# Fitting a minibinder to thioredoxin

The surface at issue is a patch of loops and short stretches of helix, where a tryptophan, a methionine and a few aspartates lie among glycines and other small residues. It belongs to our target, thioredoxin from Negativicoccus succinicivorans.

Target sequence: MANITEITTAQEFESEVKSEKGAVLVDFWASWCGPCKMITPVVDKLAEEYAGKIKVVKVNVDEGGDLAGQMDVMGVPSLIFFQNGEEVKRIVGNRPDELKAAFAEYAK

Starting minibinder, 73 residues long: GREEILRRFEDLKMEFKEAKKILRRKGKDEVVIEIIHYFWKIQRLLMEPDYDEEEVYEILDLVEEIMEEGLNN

Co-folded model of the target and the binder:
């Protein structure tokens, strides 16, 4: 039930992330990625908790590989925070405590 | 073995961070994306308990070759 936008293209990234004036989390993931499956419930819960404060966007690298490559995502999961269209933090791997702290930080 | 593969993979990713900057300045974004796709393939293979180590070594060698060719041309 989370308000999470799924995108695959650079054009969608521009409109959904780069043009957003507030905070956006972009979650790069893959279905074959065990650590992605472990962090997903944390992301989904945080997306619901911070609805209206932090927009959550997901990119499946198997479908949006060109976009993920353009963003230099060299492994999954990669959780990238944007503020006013600029990258401000990148979390690589299953790091739920760091993710929770980042949500709290960028929701202000 | 697995320990060696993991070490080579991490070293190659660190090397690629600098090579990527040069490749992009040369207008070789396709090479950068290709290498990143190989990194995902390696990651996927390493998550299989019975992955083929020879296949991973071949991909590591291929990435090194692609990166060197891109940097030298």

Every structure here is computed, and every outcome reflects a model's assessment of the interface rather than a measurement. Each mutant is made from the best design so far, called the template, and compared with it. All changes are to the binder.

## Mutant 1

Q: What happens when arginine 24 changes to valine in helix 1, and isoleucine 36 to methionine in helix 2?

A: Predicted affinity falls. Neither the starting design nor this mutant can be placed reliably on the target, so contacts offer no explanation, and the two changes cannot be judged separately.

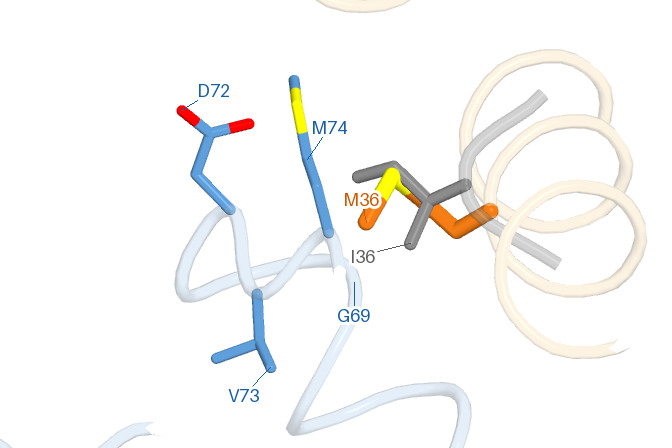
Isoleucine 36 to methionine, with the old side chain in gray, the new one in orange, and target Gly69, Asp72, Val73 and Met74 in blue. These views use one predicted model apiece and draw its polar contacts as dashes; the text goes by what most predictions agree on, which may be fewer bonds.

## Mutant 2

Q: How does changing tryptophan 40 to serine, in helix 2, affect the design?

A: It comes out behind in the prediction. Serine offers much less surface to bury than tryptophan, but with both placements uncertain, that reason is only a guess. The starting design remains the template.

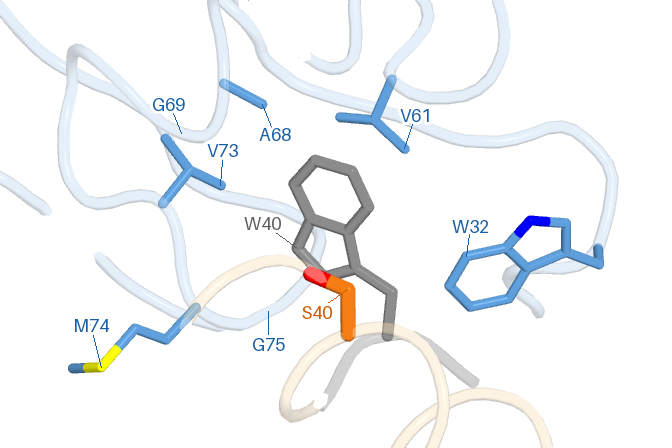
Tryptophan 40 to serine, near target residues including Trp32, Val61, Ala68 and Val73.

## Mutant 3

Q: What about arginine 44 to lysine together with methionine 47 to glutamate, both in helix 2?

A: Predicted affinity rises. The binder now takes up a well-defined position, with its Lys44 against target Trp32 and its Glu47 grazing target Trp32, Gly34 and Pro35. Lysine's long, positively tipped chain is a plausible partner for an aromatic ring, though either change could be responsible. Both enter the template.

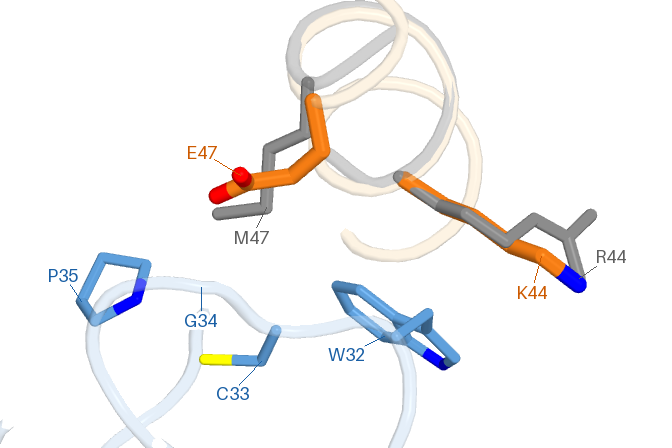
Arginine 44 to lysine and methionine 47 to glutamate, beside target Trp32, Cys33, Gly34 and Pro35.

## Mutant 4

Q: What follows from changing lysine 44 to isoleucine?

A: Predicted affinity falls sharply. Binder Lys44 rests on target Trp32, whereas the isoleucine mutant has no dependable placement. A shorter, branched, uncharged side chain may be unable to lie along the ring in the same way.

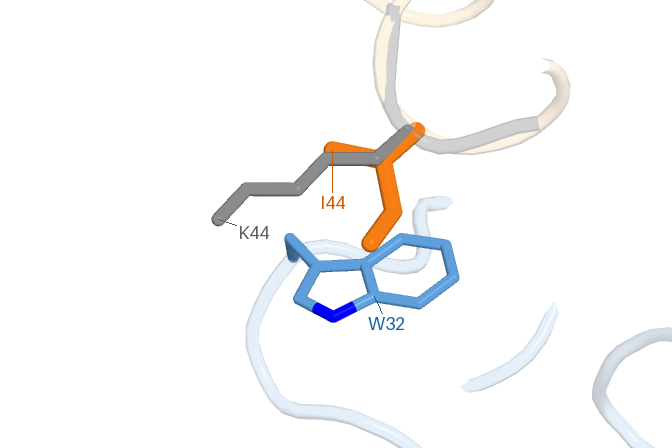
Lysine 44 to isoleucine, laid onto the earlier design's pose beside target Trp32.

## Mutant 5

Q: How does phenylalanine 39 to tyrosine, in helix 2, fare?

A: This mutant comes out behind in the prediction. The binder's phenylalanine presses against target Met74, while tyrosine only brushes it. The added hydroxyl probably suits this greasy spot poorly, or nudges the ring away.

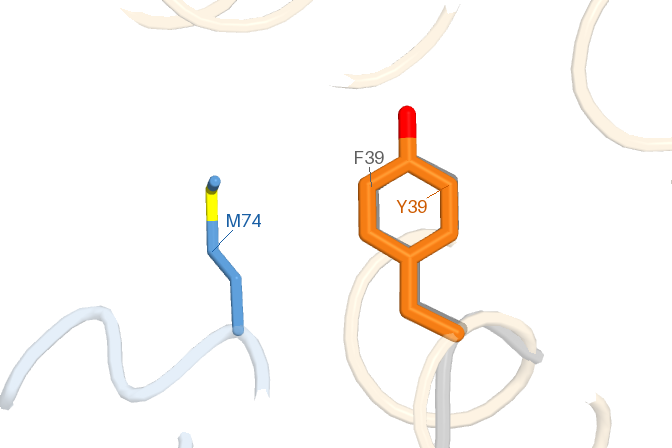
Phenylalanine 39 to tyrosine, next to target Met74.

## Mutant 6

Q: One helical turn along, what does glutamine 43 to valine do?

A: It brings a large fall in predicted affinity. Binder Gln43 lies against target Trp32 and hydrogen bonds to the backbone of target Val76. Valine's side chain is shorter and cannot make that bond, which may be why the model no longer settles on an arrangement.

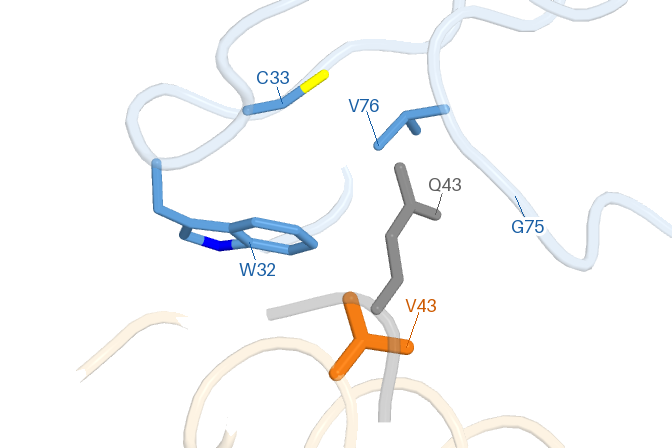
Glutamine 43 to valine, with target Trp32, Cys33, Gly75 and Val76.

## Mutant 7

Q: What is the effect of lysine 44 to proline?

A: The mutant lands far behind in the prediction. The template's contact with target Trp32 gives way to an uncertain complex. Proline lacks the backbone hydrogen that a helix relies on, so it may also distort helix 2.

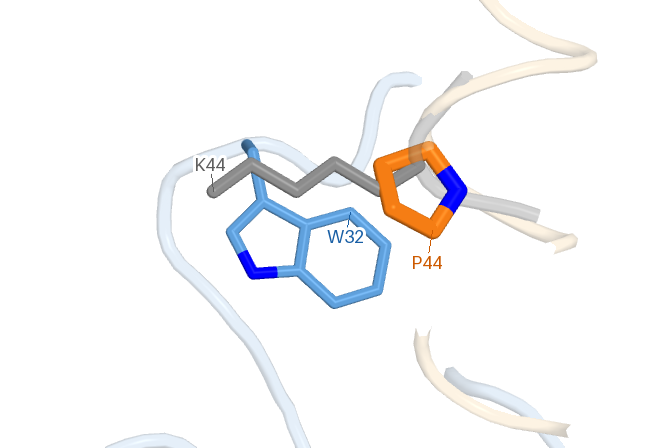
Lysine 44 to proline, beside target Trp32.

## Mutant 8

Q: How does the design respond when isoleucine 36 changes to threonine?

A: Predicted affinity falls steeply. Binder Ile36 nestles against target Gly69, Asp72 and Met74, but with threonine the binder's position becomes unclear. Both side chains are branched, so threonine's smaller size and polar hydroxyl are the likely problems.

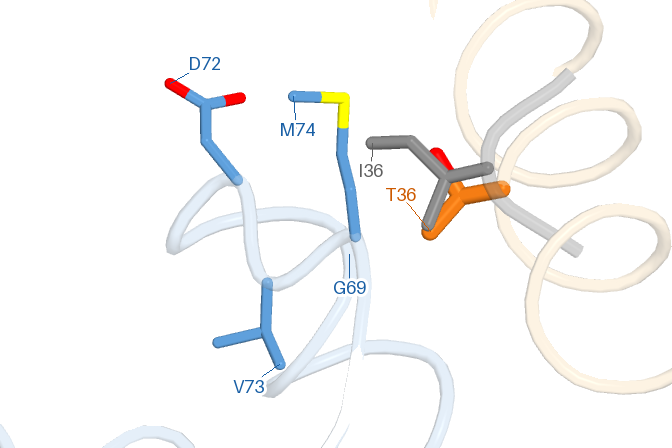
Isoleucine 36 to threonine, facing target Gly69, Asp72, Val73 and Met74.

## Mutant 9

Q: What comes of changing lysine 44 to phenylalanine?

A: Predicted affinity falls a long way. An aromatic ring could in principle stack on target Trp32, where the lysine lies, yet no convincing complex emerges. Perhaps the rigid ring cannot follow the path of the flexible chain.

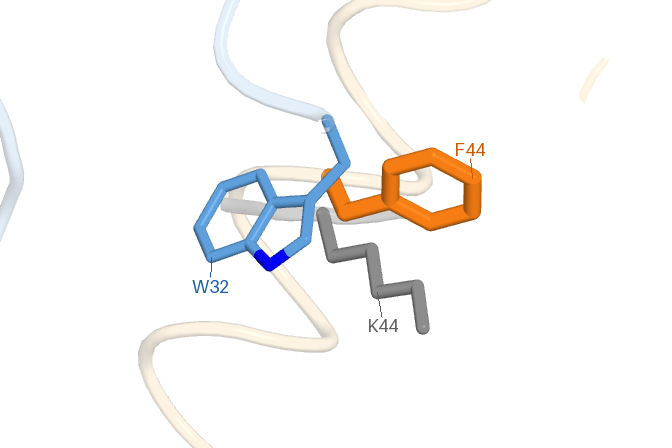
Lysine 44 to phenylalanine, beside target Trp32.

## Mutant 10

Q: Where does glutamate 34 to leucine, in helix 2, leave the design?

A: About level in the prediction. Neither side chain keeps up any contact with the target, which probably explains why trading a charge for a hydrocarbon matters so little. The template keeps Glu34.

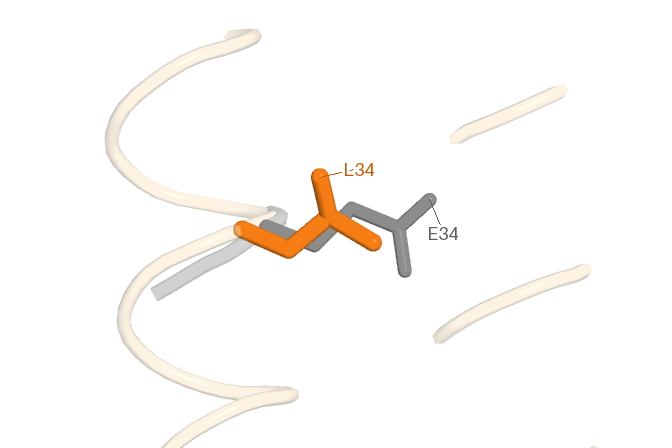
Glutamate 34 to leucine, with no target residue near enough to draw.

## Mutant 11

Q: What does tryptophan 40 to tyrosine do?

A: Predicted affinity is essentially unchanged. Both rings meet target Val61 and Ala68 and hydrogen bond to the backbone of target Val73. Tyrosine gives up target Gly65 but leans on Val73, Met74 and Gly75, while binder His37 now sits against Gly65 and hydrogen bonds to its backbone. These exchanges seem to balance, and the template keeps Trp40.

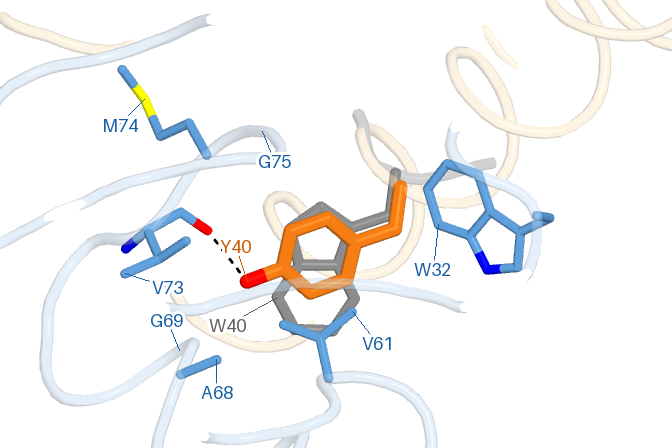
Tryptophan 40 to tyrosine, among target residues including Val61, Ala68, Val73, Met74 and Gly75.

## Mutant 12

Q: How does lysine 44 to glycine turn out?

A: It comes out behind in the prediction, with no clear binding position. Glycine leaves no side chain to cover target Trp32 and tends to loosen helices, and either effect could contribute.

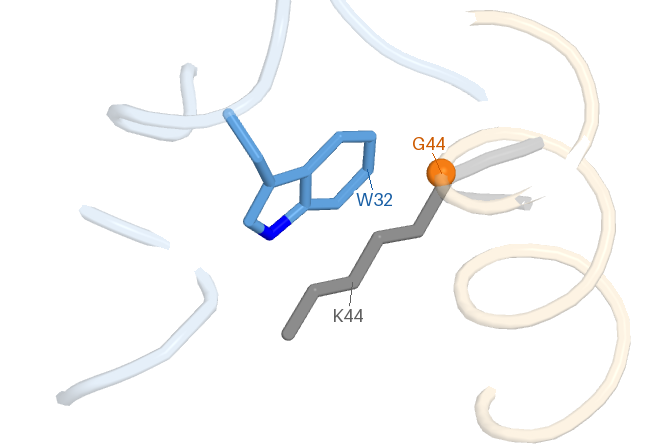
Lysine 44 to glycine, beside target Trp32.

## Mutant 13

Q: What happens with lysine 44 to tyrosine?

A: Predicted affinity falls. Lysine's contact with target Trp32 has no reliable counterpart, since the model cannot place this mutant with confidence. The loss is milder than with phenylalanine, for reasons the contacts do not reveal.

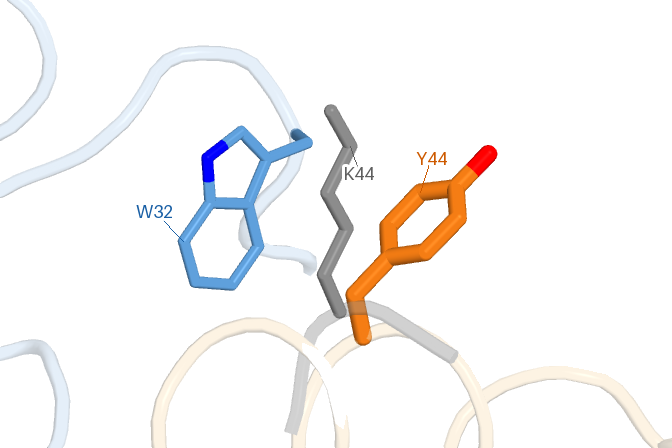
Lysine 44 to tyrosine, beside target Trp32.

## Mutant 14

Q: What is the result of histidine 37 to lysine, in helix 2?

A: Predicted affinity rises sharply. Histidine only skims target Gly65, whereas lysine lies against it and forms a salt bridge with target Asp66. Longer reach and a dependable positive charge probably suit this acidic stretch of helix.

Contacts also appear elsewhere: binder Lys13 meets target Met74, binder Arg24 hydrogen bonds to the backbone of target Gly69, and binder Trp40 reaches target Trp32. The whole binder may be seated more closely. Lys37 joins the template.

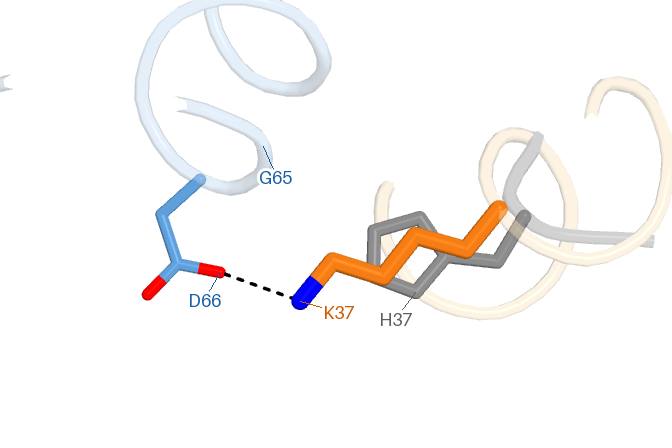
Histidine 37 to lysine, with target Gly65 and Asp66.

## Mutant 15

Q: On this template, what does lysine 44 to glutamate do?

A: The mutant comes out behind in the prediction. Both side chains rest on target Trp32, so the contacts alone do not explain it. One possibility is that the ring's electron-rich face prefers a positive neighbor to a negative one.

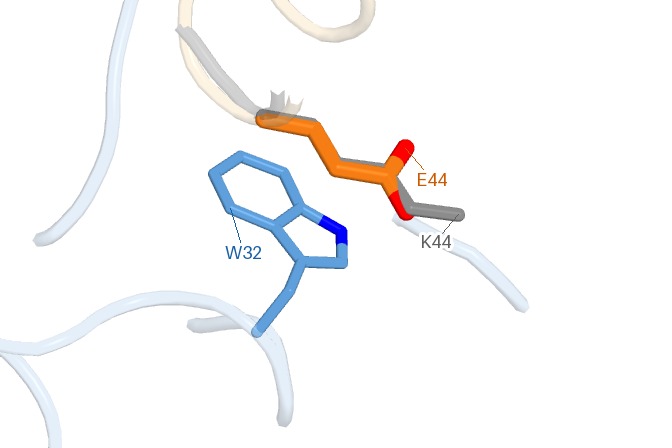
Lysine 44 to glutamate, beside target Trp32.

## Mutant 16

Q: How does phenylalanine 16 to leucine, in helix 1, compare?

A: It comes out ahead in the prediction, and Leu16 is carried forward. Old and new side chains both touch target Met74, so no new partner accounts for the gain. The smaller, more adaptable leucine may simply fit the methionine more comfortably.

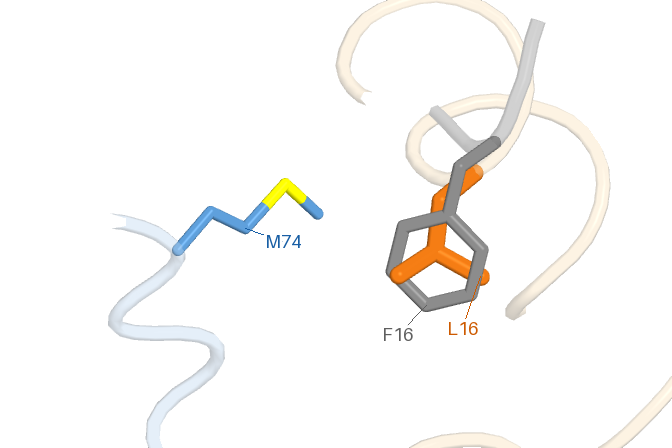
Phenylalanine 16 to leucine, next to target Met74.

## Mutant 17

Q: What follows when glutamine 43 changes to glycine?

A: Predicted affinity falls heavily. The hydrogen bond to the backbone of target Val76 disappears, and only a faint touch on target Trp32 remains. Together with the valine mutant, this suggests that the position needs both length and a polar tip.

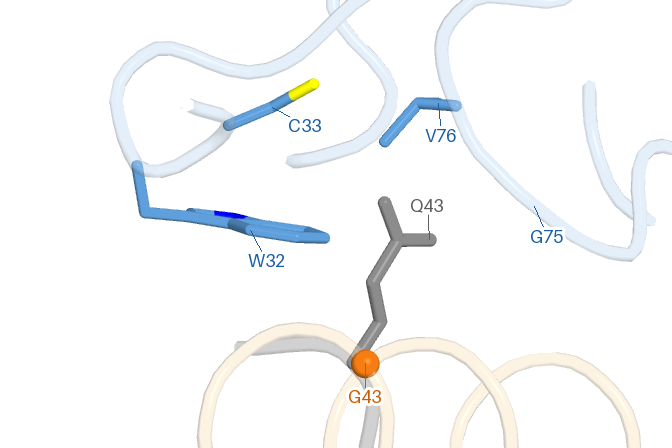
Glutamine 43 to glycine, with target Trp32, Cys33, Gly75 and Val76.

## Mutant 18

Q: What about lysine 20 to arginine in helix 1, paired with isoleucine 36 to leucine in helix 2?

A: Predicted affinity falls, and the template stands. Arginine preserves lysine's packing and salt bridge with target Asp72, while leucine meets target Gly69, Asp72 and Met74 just as isoleucine does. Binder Trp40 even adds packing against target Val73. These contacts leave the loss unexplained, and neither change can be singled out.

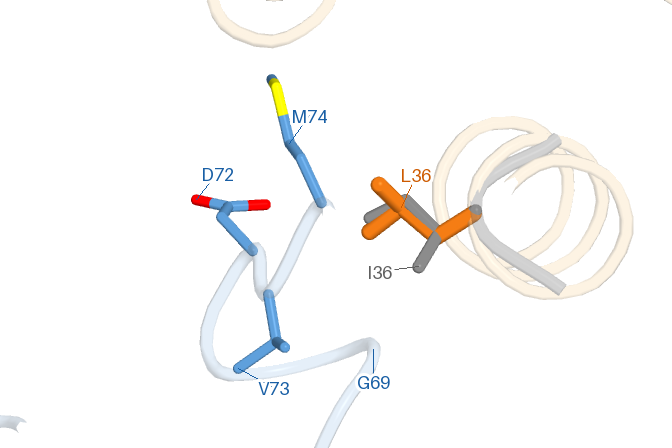
Isoleucine 36 to leucine, facing target Gly69, Asp72, Val73 and Met74.

## The resulting design

The best design overall is mutant 16, which comes out far ahead of the start in the prediction and has a confidently modelled interface. It carries phenylalanine 16 to leucine, histidine 37 to lysine, arginine 44 to lysine and methionine 47 to glutamate.

Final sequence: GREEILRRFEDLKMELKEAKKILRRKGKDEVVIEIIKYFWKIQKLLEEPDYDEEEVYEILDLVEEIMEEGLNN

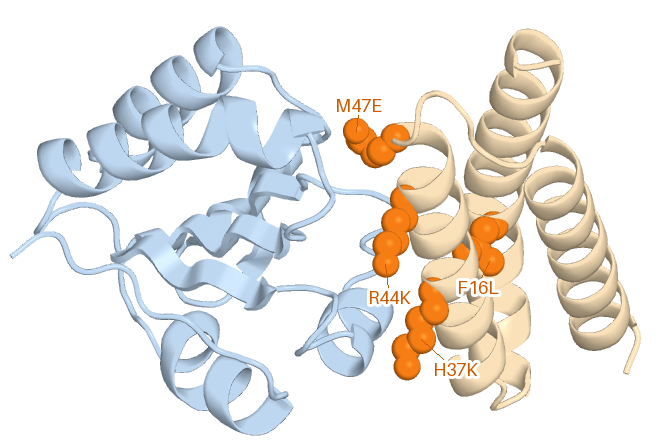
The whole final complex, with the target in pale blue, the binder in pale orange, and side chains that differ from the start as orange spheres.

## What this target wants from a binder

The predictions favor a helix that spans the target's Trp32 and Met74 and hydrogen bonds to loop backbone. Around target Trp32, that means long side chains with polar ends. Binder Gln43 also reaches the backbone of target Val76, and binder Lys44 outperforms every replacement tried. Binder Glu47 bonds to the backbone of target Gly34 in the final model, though its own contribution is never isolated. At binder position 40, a large ring that can donate a hydrogen bond appears to suit, with tryptophan and tyrosine about equal.

Around target Met74, the predictions favor nonpolar side chains of the right shape: binder Leu16, Ile36 and Phe39, joined by the chains of Lys13 and Lys17. Nearby, binder Ile33 covers target Gly69. The target's aspartates take positive partners, with binder Lys20 and Arg24 at Asp72, and binder Lys37, the source of a large predicted gain, at Asp66.

The predictions argue against adding hydroxyls at binder positions 36 and 39, shrinking Trp40 to serine, shortening Gln43, or swapping Lys44 for a branched, aromatic, acidic or helix-breaking residue. Above all, they favor keeping the contacts around target Met74 greasy while offering polar and charged groups long enough to reach their partners.